A phenylalanine on a loop of the target, a DUF2829 domain-containing protein from Bacillota, lay against both the first helix and the first strand of a 91-residue minibinder. All structures and binding effects described here were computed, not measured.

Target sequence: MKFEEVLPLIKEGKKVCRKGWNGKGLYVQLEKAKDFKFSELLPFFVIKNTLNSFNTWVPSVSDILAEDWEVLE

Starting binder sequence: GKPSIRDILESDLFEELSPRTRRRVVRAVRRALRRFGVREFEKLAIARLSDGIVLFVITVRPRAPIRGVERLRVWHFVDPKTGEVWVNVTQ

Modelled complex:
Amino acid sequence: MKFEEVLPLIKEGKKVCRKGWNGKGLYVQLEKAKDFKFSELLPFFVIKNTLNSFNTWVPSVSDILAEDWEVLE
Amino acid sequence: GKPSIRDILESDLFEELSPRTRRRVVRAVRRALRRFGVREFEKLAIARLSDGIVLFVITVRPRAPIRGVERLRVWHFVDPKTGEVWVNVTQ
Repeated sequence: MKFEEVLPLIKEGKKVCRKGWNGKGLYVQLEKAKDFKFSELLPFFVIKNTLNSFNTWVPSVSDILAEDWEVLE
Repeated sequence: GKPSIRDILESDLFEELSPRTRRRVVRAVRRALRRFGVREFEKLAIARLSDGIVLFVITVRPRAPIRGVERLRVWHFVDPKTGEVWVNVTQ
């Protein structure tokens, strides 16, 4: 799938990945924080794996132009 | 006043963490403050994410900003179940 095809699904809360990613279980998801204290956080993307590592994620140009996107679940 | 590590220590989400995990979070936040040469945050966000992850985001103004980068966000993702802390820096 193209990025523009998976982006609406990410916005719905679905997990997506690229077929070409070397690590099994890598996926991107939209996070909407809750139970805020002090400042609010706007929604953001995270990249996760099956070992529960977490990082913020911003699509690269190659991610945006990629056609190997897949939906998990 | 500006938020500080004391505001993290007094938050409900921090108090839900085990003592060991609390120490890991404090060490990570203090490391970030030392890295960027600051004692206080410009902003603080404390929130809960999906899968039970607790998030502490500090916004800092580095002592020596370079190339127009005046503020950075240091994200501390905390898994209360394992006590793991992941740190990510963004503009």

Residues belong to the binder unless marked as the target's. Initially, L44, I46 and R48 in strand 1 formed backbone hydrogen bonds with target S39, K37 and K34, along the loop bearing that phenylalanine, target F38. Across the binder's sheet, W75, F77 and W86 covered a patch including target F44, F54 and T56. Each mutant was built on, and compared with, the best design at that point, termed the baseline.

The mutant carrying L49F, F77V and D79P was predicted to come out far behind the baseline. It could not be placed reliably on the target. L49 had rested on target A33 and F44, and F77 had spanned target F44, V46 and F54 to T56. Removing that ring may have left a hollow, while proline may have disrupted strand 3.

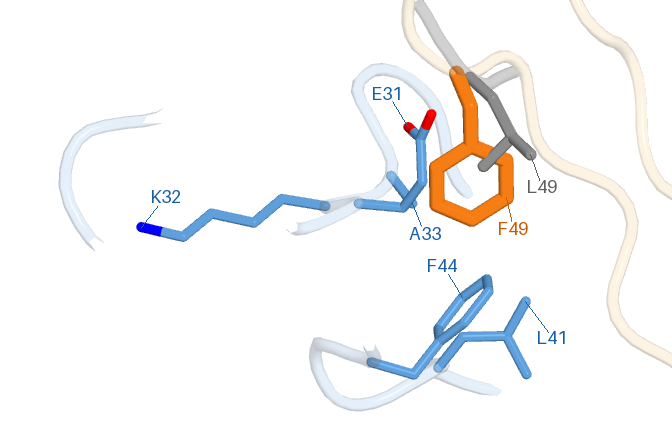
L49F near target A33 and F44, with the old side chain in gray, the new in orange and target residues in blue. In every panel, a dashed line is a polar contact in that particular model; a bond that most other predictions lack is treated as absent in the text.

In the I46V, I53R and E84R mutant, the modelled hold on the target was stronger, and all three swaps were kept. The smaller V46 retained the backbone bond to target K37 and contact with target F38. R53 still lay against target F54, despite the like charge of target K48 nearby, and R84 grazed target L51 and N52. These contacts did not readily explain the gain.

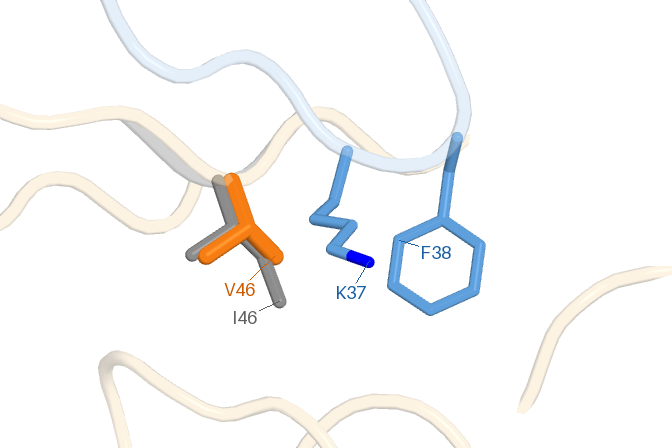
I46V beside target K37 and F38.

K43L, L44F and F77M together gave a much looser predicted binder, with no dependable bound structure. K43 had touched target S39, and L44 had bonded to that serine while leaning on target F38. A bulkier residue could have disturbed this pairing, and flexible methionine may have replaced the flat F77 ring poorly against target F44 and F54.

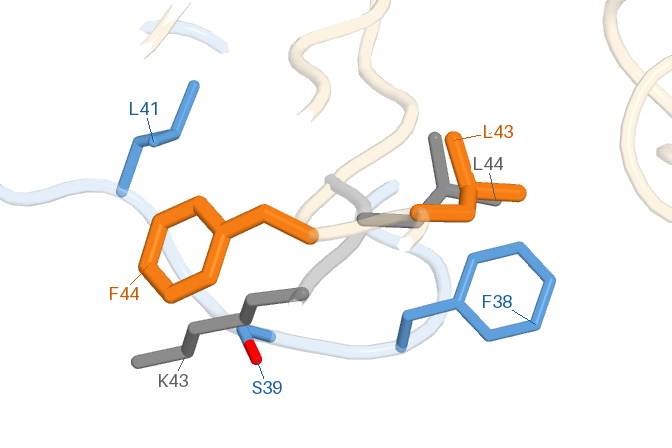
L44F and K43L with target F38, S39 and L41.

With E16R, A45E and W86F, computed binding deteriorated sharply. Position 16 stayed clear of the interface. E45 put a charge against hydrophobic target L41, and neighbouring L44 lost its backbone pairing with target S39, a plausible source of the damage. F86 still reached target S53 but lacked the tryptophan's hydrogen bond to target N52 and its packing against target N52 and F54.

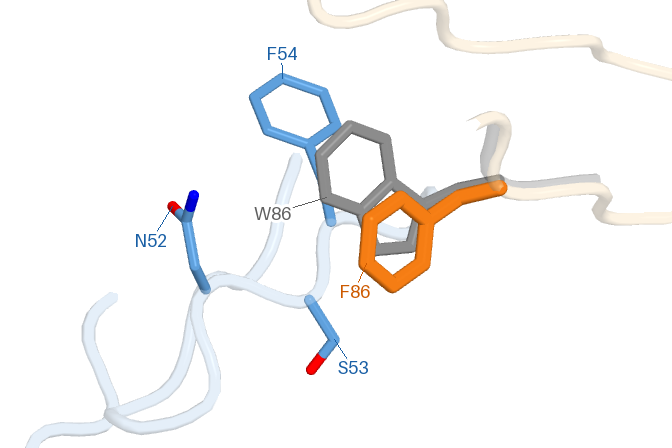
W86F alongside target N52, S53 and F54.

Swapping in A45F, L55F and N88Y left a binder expected to be much weaker, with no reliable placement. A45 and L55 had faced target L41 and F44, respectively, and N88 had hydrogen-bonded to target T56. The added rings may have overcrowded this face.

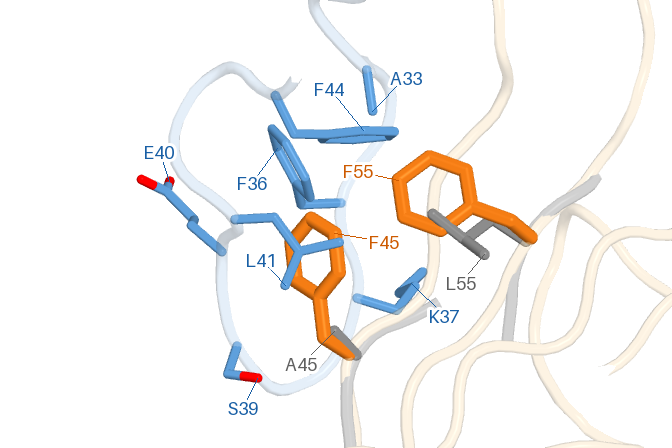
A45F and L55F laid onto the earlier design's pose, near target L41 and F44.

The L44D, R48Y and W86V mutant was predicted to fall far behind the baseline. Its position on the target was uncertain. Aspartate removed a hydrophobic partner of target F38, tyrosine could not reproduce the R48 salt bridge to target D35, and valine offered less surface to target N52 through F54. Their separate effects were unresolved.

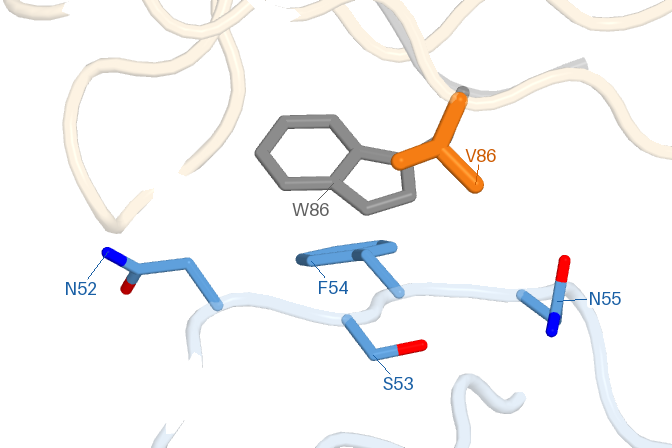
W86V with target N52 through N55.

In the P3H, E15Q and W86S mutant, the predicted grip on the target was stronger, and this became the baseline. H3 gained contact with target F38, whereas Q15 remained outside the interface. S86 only brushed target F54, and the salt bridge from D51 to target K48 disappeared. The tryptophan was evidently dispensable here, perhaps because the histidine ring compensated at target F38.

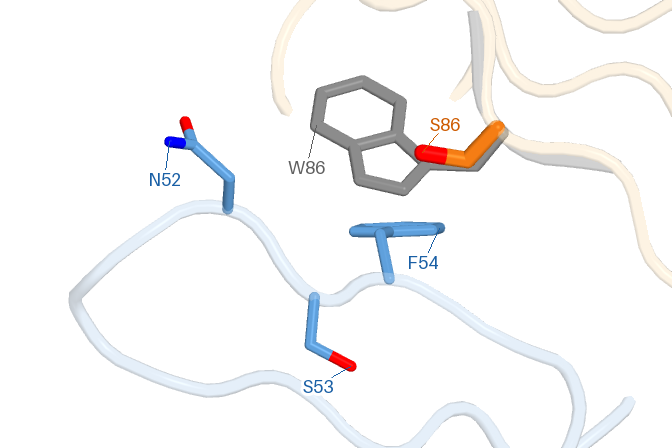
W86S beside target N52, S53 and F54.

L44S, A45E and V46F produced a far looser binder in the model, and no trustworthy complex emerged. All three positions had lined the target loop from K37 to L41. Less hydrophobic surface at 44, a charge at 45 or extra bulk at 46 could each have upset the backbone pairing.

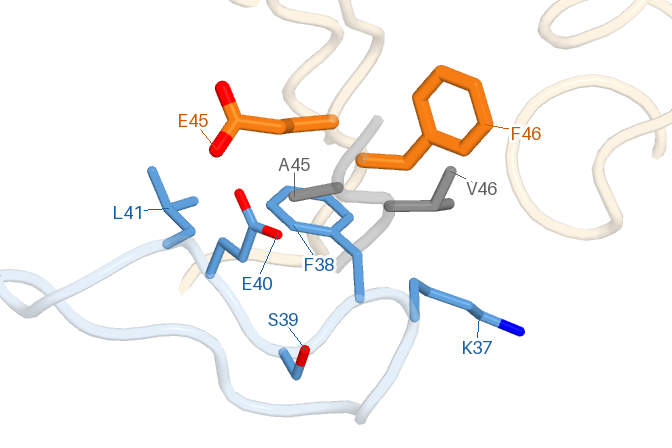
V46F and A45E along target K37 through L41.

For A45D, R48A and L55Y, predicted binding fell steeply, leaving the new contacts undefined. Alanine could not form a salt bridge to target D35. Aspartate and tyrosine brought polar groups to positions that had faced target L41 and F44, where shedding water would probably be costly.

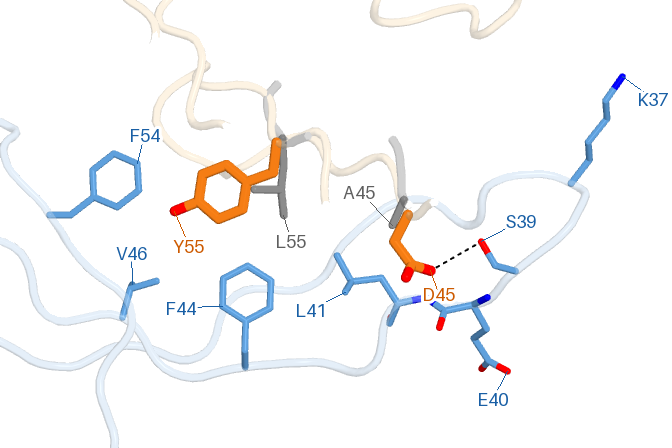
A45D and L55Y near target S39, L41 and F44.

With H3W, A45W and S50Y swapped in, the binder ended up much weaker by prediction and lacked a well-defined binding mode. H3 had met target F38, A45 had fitted against target S39 and L41, and S50 had hydrogen-bonded to target E31. There may have been too little room for larger rings.

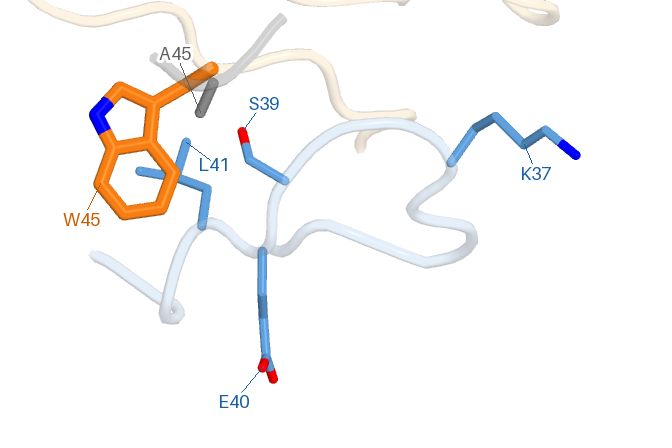
A45W beside target S39, E40 and L41.

The A45Q, R48L and N88Y mutant was computed to trail the baseline by a wide margin. Although its placement was unreliable, the swaps removed the charge that had paired with target D35 and the amide that had bonded to target T56, while lengthening the side chain beside target L41.

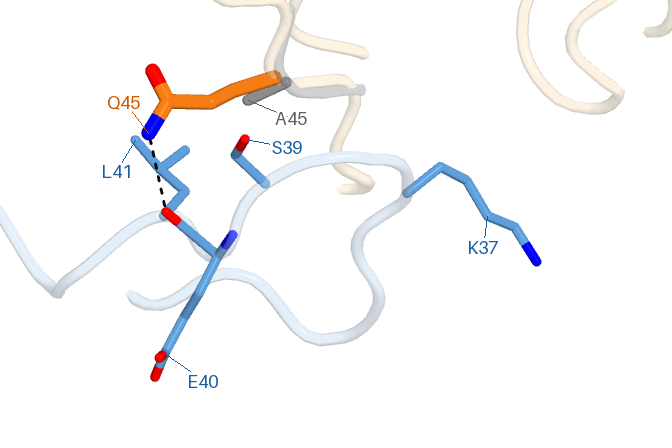
A45Q with target K37, S39 and L41.

In the A45K, A47K and R53I mutant, the expected hold was far weaker, with no convincing bound arrangement. The alanines had sat against target L41 and F36, hydrophobic neighbours probably ill suited to long, charged lysines. Isoleucine at 53 had already been accommodated beside target F54 in the starting design.

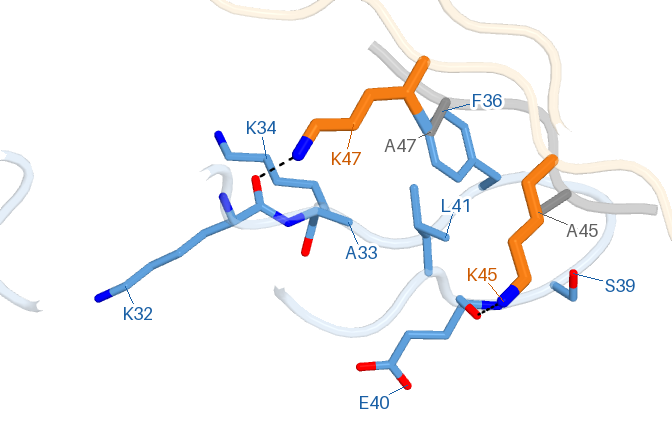
A47K and A45K near target F36 and L41.

L9I, F41I and D51E yielded a tighter predicted binder and were carried forward. Neither I9 nor I41 made lasting contact with the target. Whereas D51 had only skimmed target K48 and F54, the longer E51 formed a salt bridge with target K15. R53 also paired with target E31, and F77 reached target V46. Better charge pairing was a likely explanation, although no swap was tested alone.

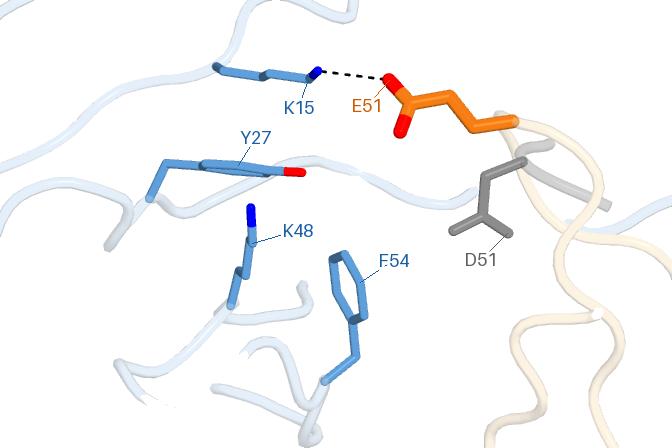
D51E among target K15, Y27, K48 and F54.

With L55F, W75Q and N88Y, modelled binding worsened greatly. F55 added contact with target L41. Q75 hydrogen-bonded to target T56 but gave up the tryptophan's contact with target F44, while Y88 lay against target N55 and T56 without the asparagine's hydrogen bond. The new contacts apparently did not offset those lost.

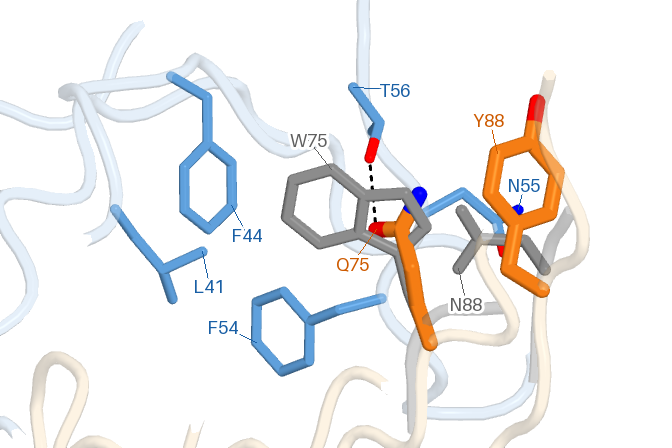
N88Y and W75Q with target F44, N55 and T56.

Introducing D7F, S50R and N88L made the binder much weaker in the prediction. F7 stayed on target F38. R50 kept a backbone hydrogen bond to target E31 but lost the serine's side-chain bond, and L88 could not hydrogen-bond to target T56. The salt bridges from E51 and R53 also vanished, suggesting wider disruption of the polar network.

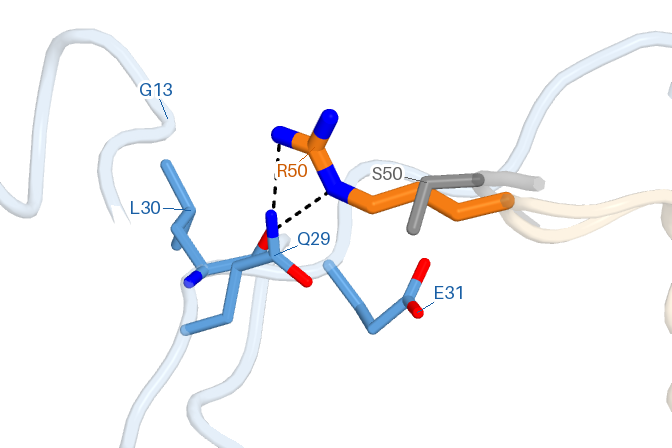
S50R beside target Q29, L30 and E31.

The A45H, R53V and W75Y mutant was predicted to finish far behind the baseline. H45 gained hydrogen bonds to the backbone of target S39 and E40, but L44 lost one to target S39. V53 kept target F54 without the salt bridge to target E31, and Y75 no longer covered target F44.

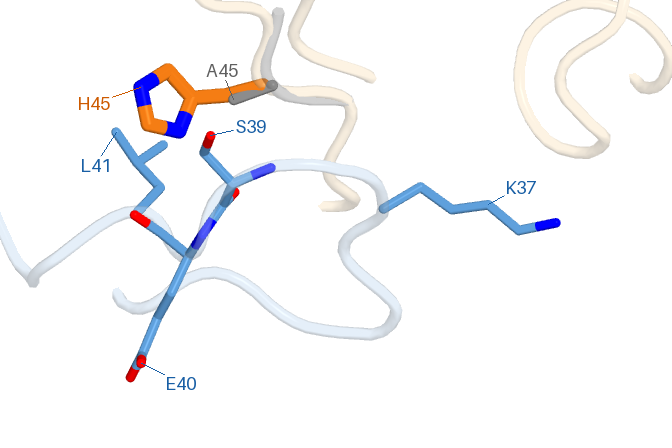
A45H alongside target S39, E40 and L41.

In the A47I, R48V and S86N mutant, the computed hold was greatly weakened. I47 extended its contacts from target F36 to target A33 and L41, and N86 hydrogen-bonded to target S53. V48 preserved backbone pairing but lost the salt bridge to target D35, as R53 did with target E31. These losses may have outweighed the additions, which included a bridge from E51 to target K48.

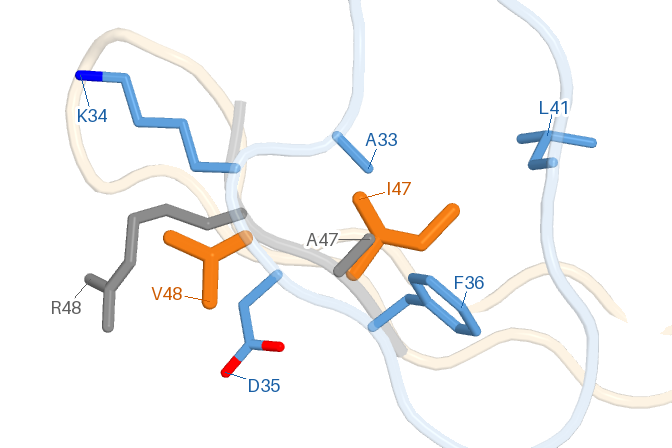
A47I and R48V with target A33 through F36.

A47G, R53I and S86F gave a looser predicted binder than the baseline. Glycine gave up the contact with target F36 and may have made strand 1 more flexible, while I53 lost the salt bridge to target E31. F86 restored packing against target N52 through F54, apparently without making up the difference.

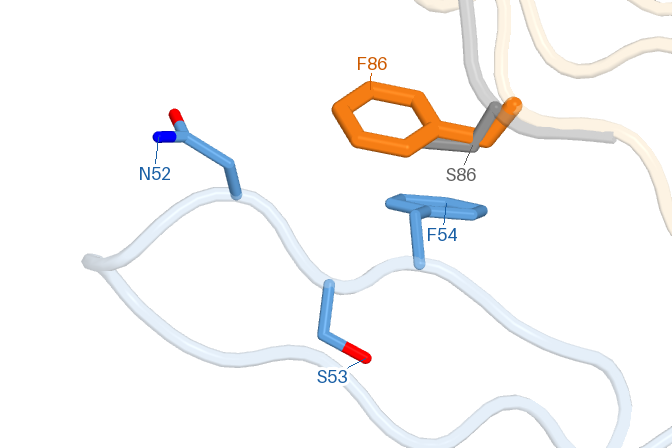
S86F near target N52, S53 and F54.

For L49F, R53W and W75Y, predicted binding deteriorated severely. F49 exchanged contact with target F44 for target F54, and Y75 also lost target F44. W53 lay on target S53 and F54 but could not pair with the charge of target E31. Ring placement seemed to matter more than ring number.

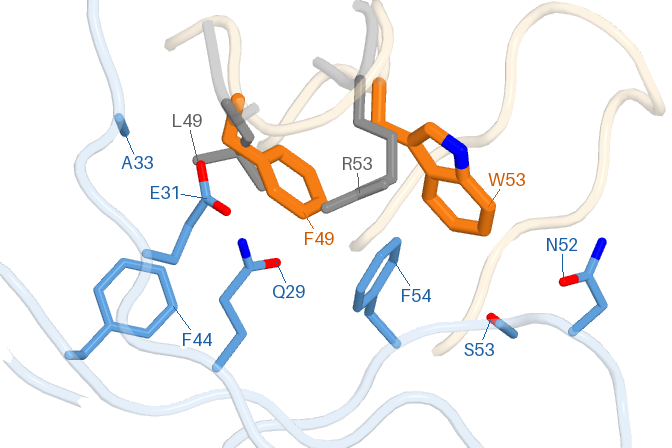
L49F and R53W among target E31, F44 and F54.

The best design overall combined P3H, L9I, E15Q, F41I, I46V, D51E, I53R, E84R and W86S, and was predicted to bind far better than the start.

Final binder sequence: GKHSIRDIIESDLFQELSPRTRRRVVRAVRRALRRFGVREIEKLAVARLSEGRVLFVITVRPRAPIRGVERLRVWHFVDPKTGRVSVNVTQ

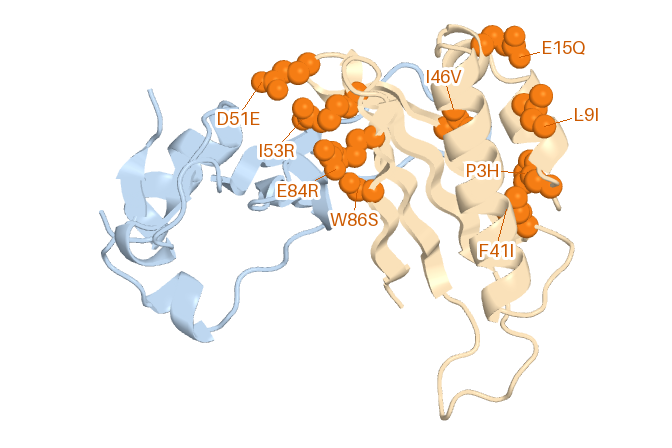
The final complex, with the target in pale blue, the binder in pale orange and side chains differing from the start as orange spheres.

The predictions favored a binder whose first strand paired with the target loop from K34 to S39, with aliphatic L44 and V46 joining H3 around target F38, small alanines at 45 and 47, and R48 opposite target D35. They also favored hydrophobic cover of target F44 by L49, L55, W75 and F77, compact hydrogen-bonding residues at 50 and 88 for target E31 and T56, and complementary charges at 51 and 53 for target K15 and E31. Position 86 did not need a large ring. Because swaps always came in groups, these preferences remained inferences, but the changes to avoid appeared to be bulk or charge at 45 and 47, loss of the arginine at 48 or the asparagine at 88, and anything that uncovered target F44.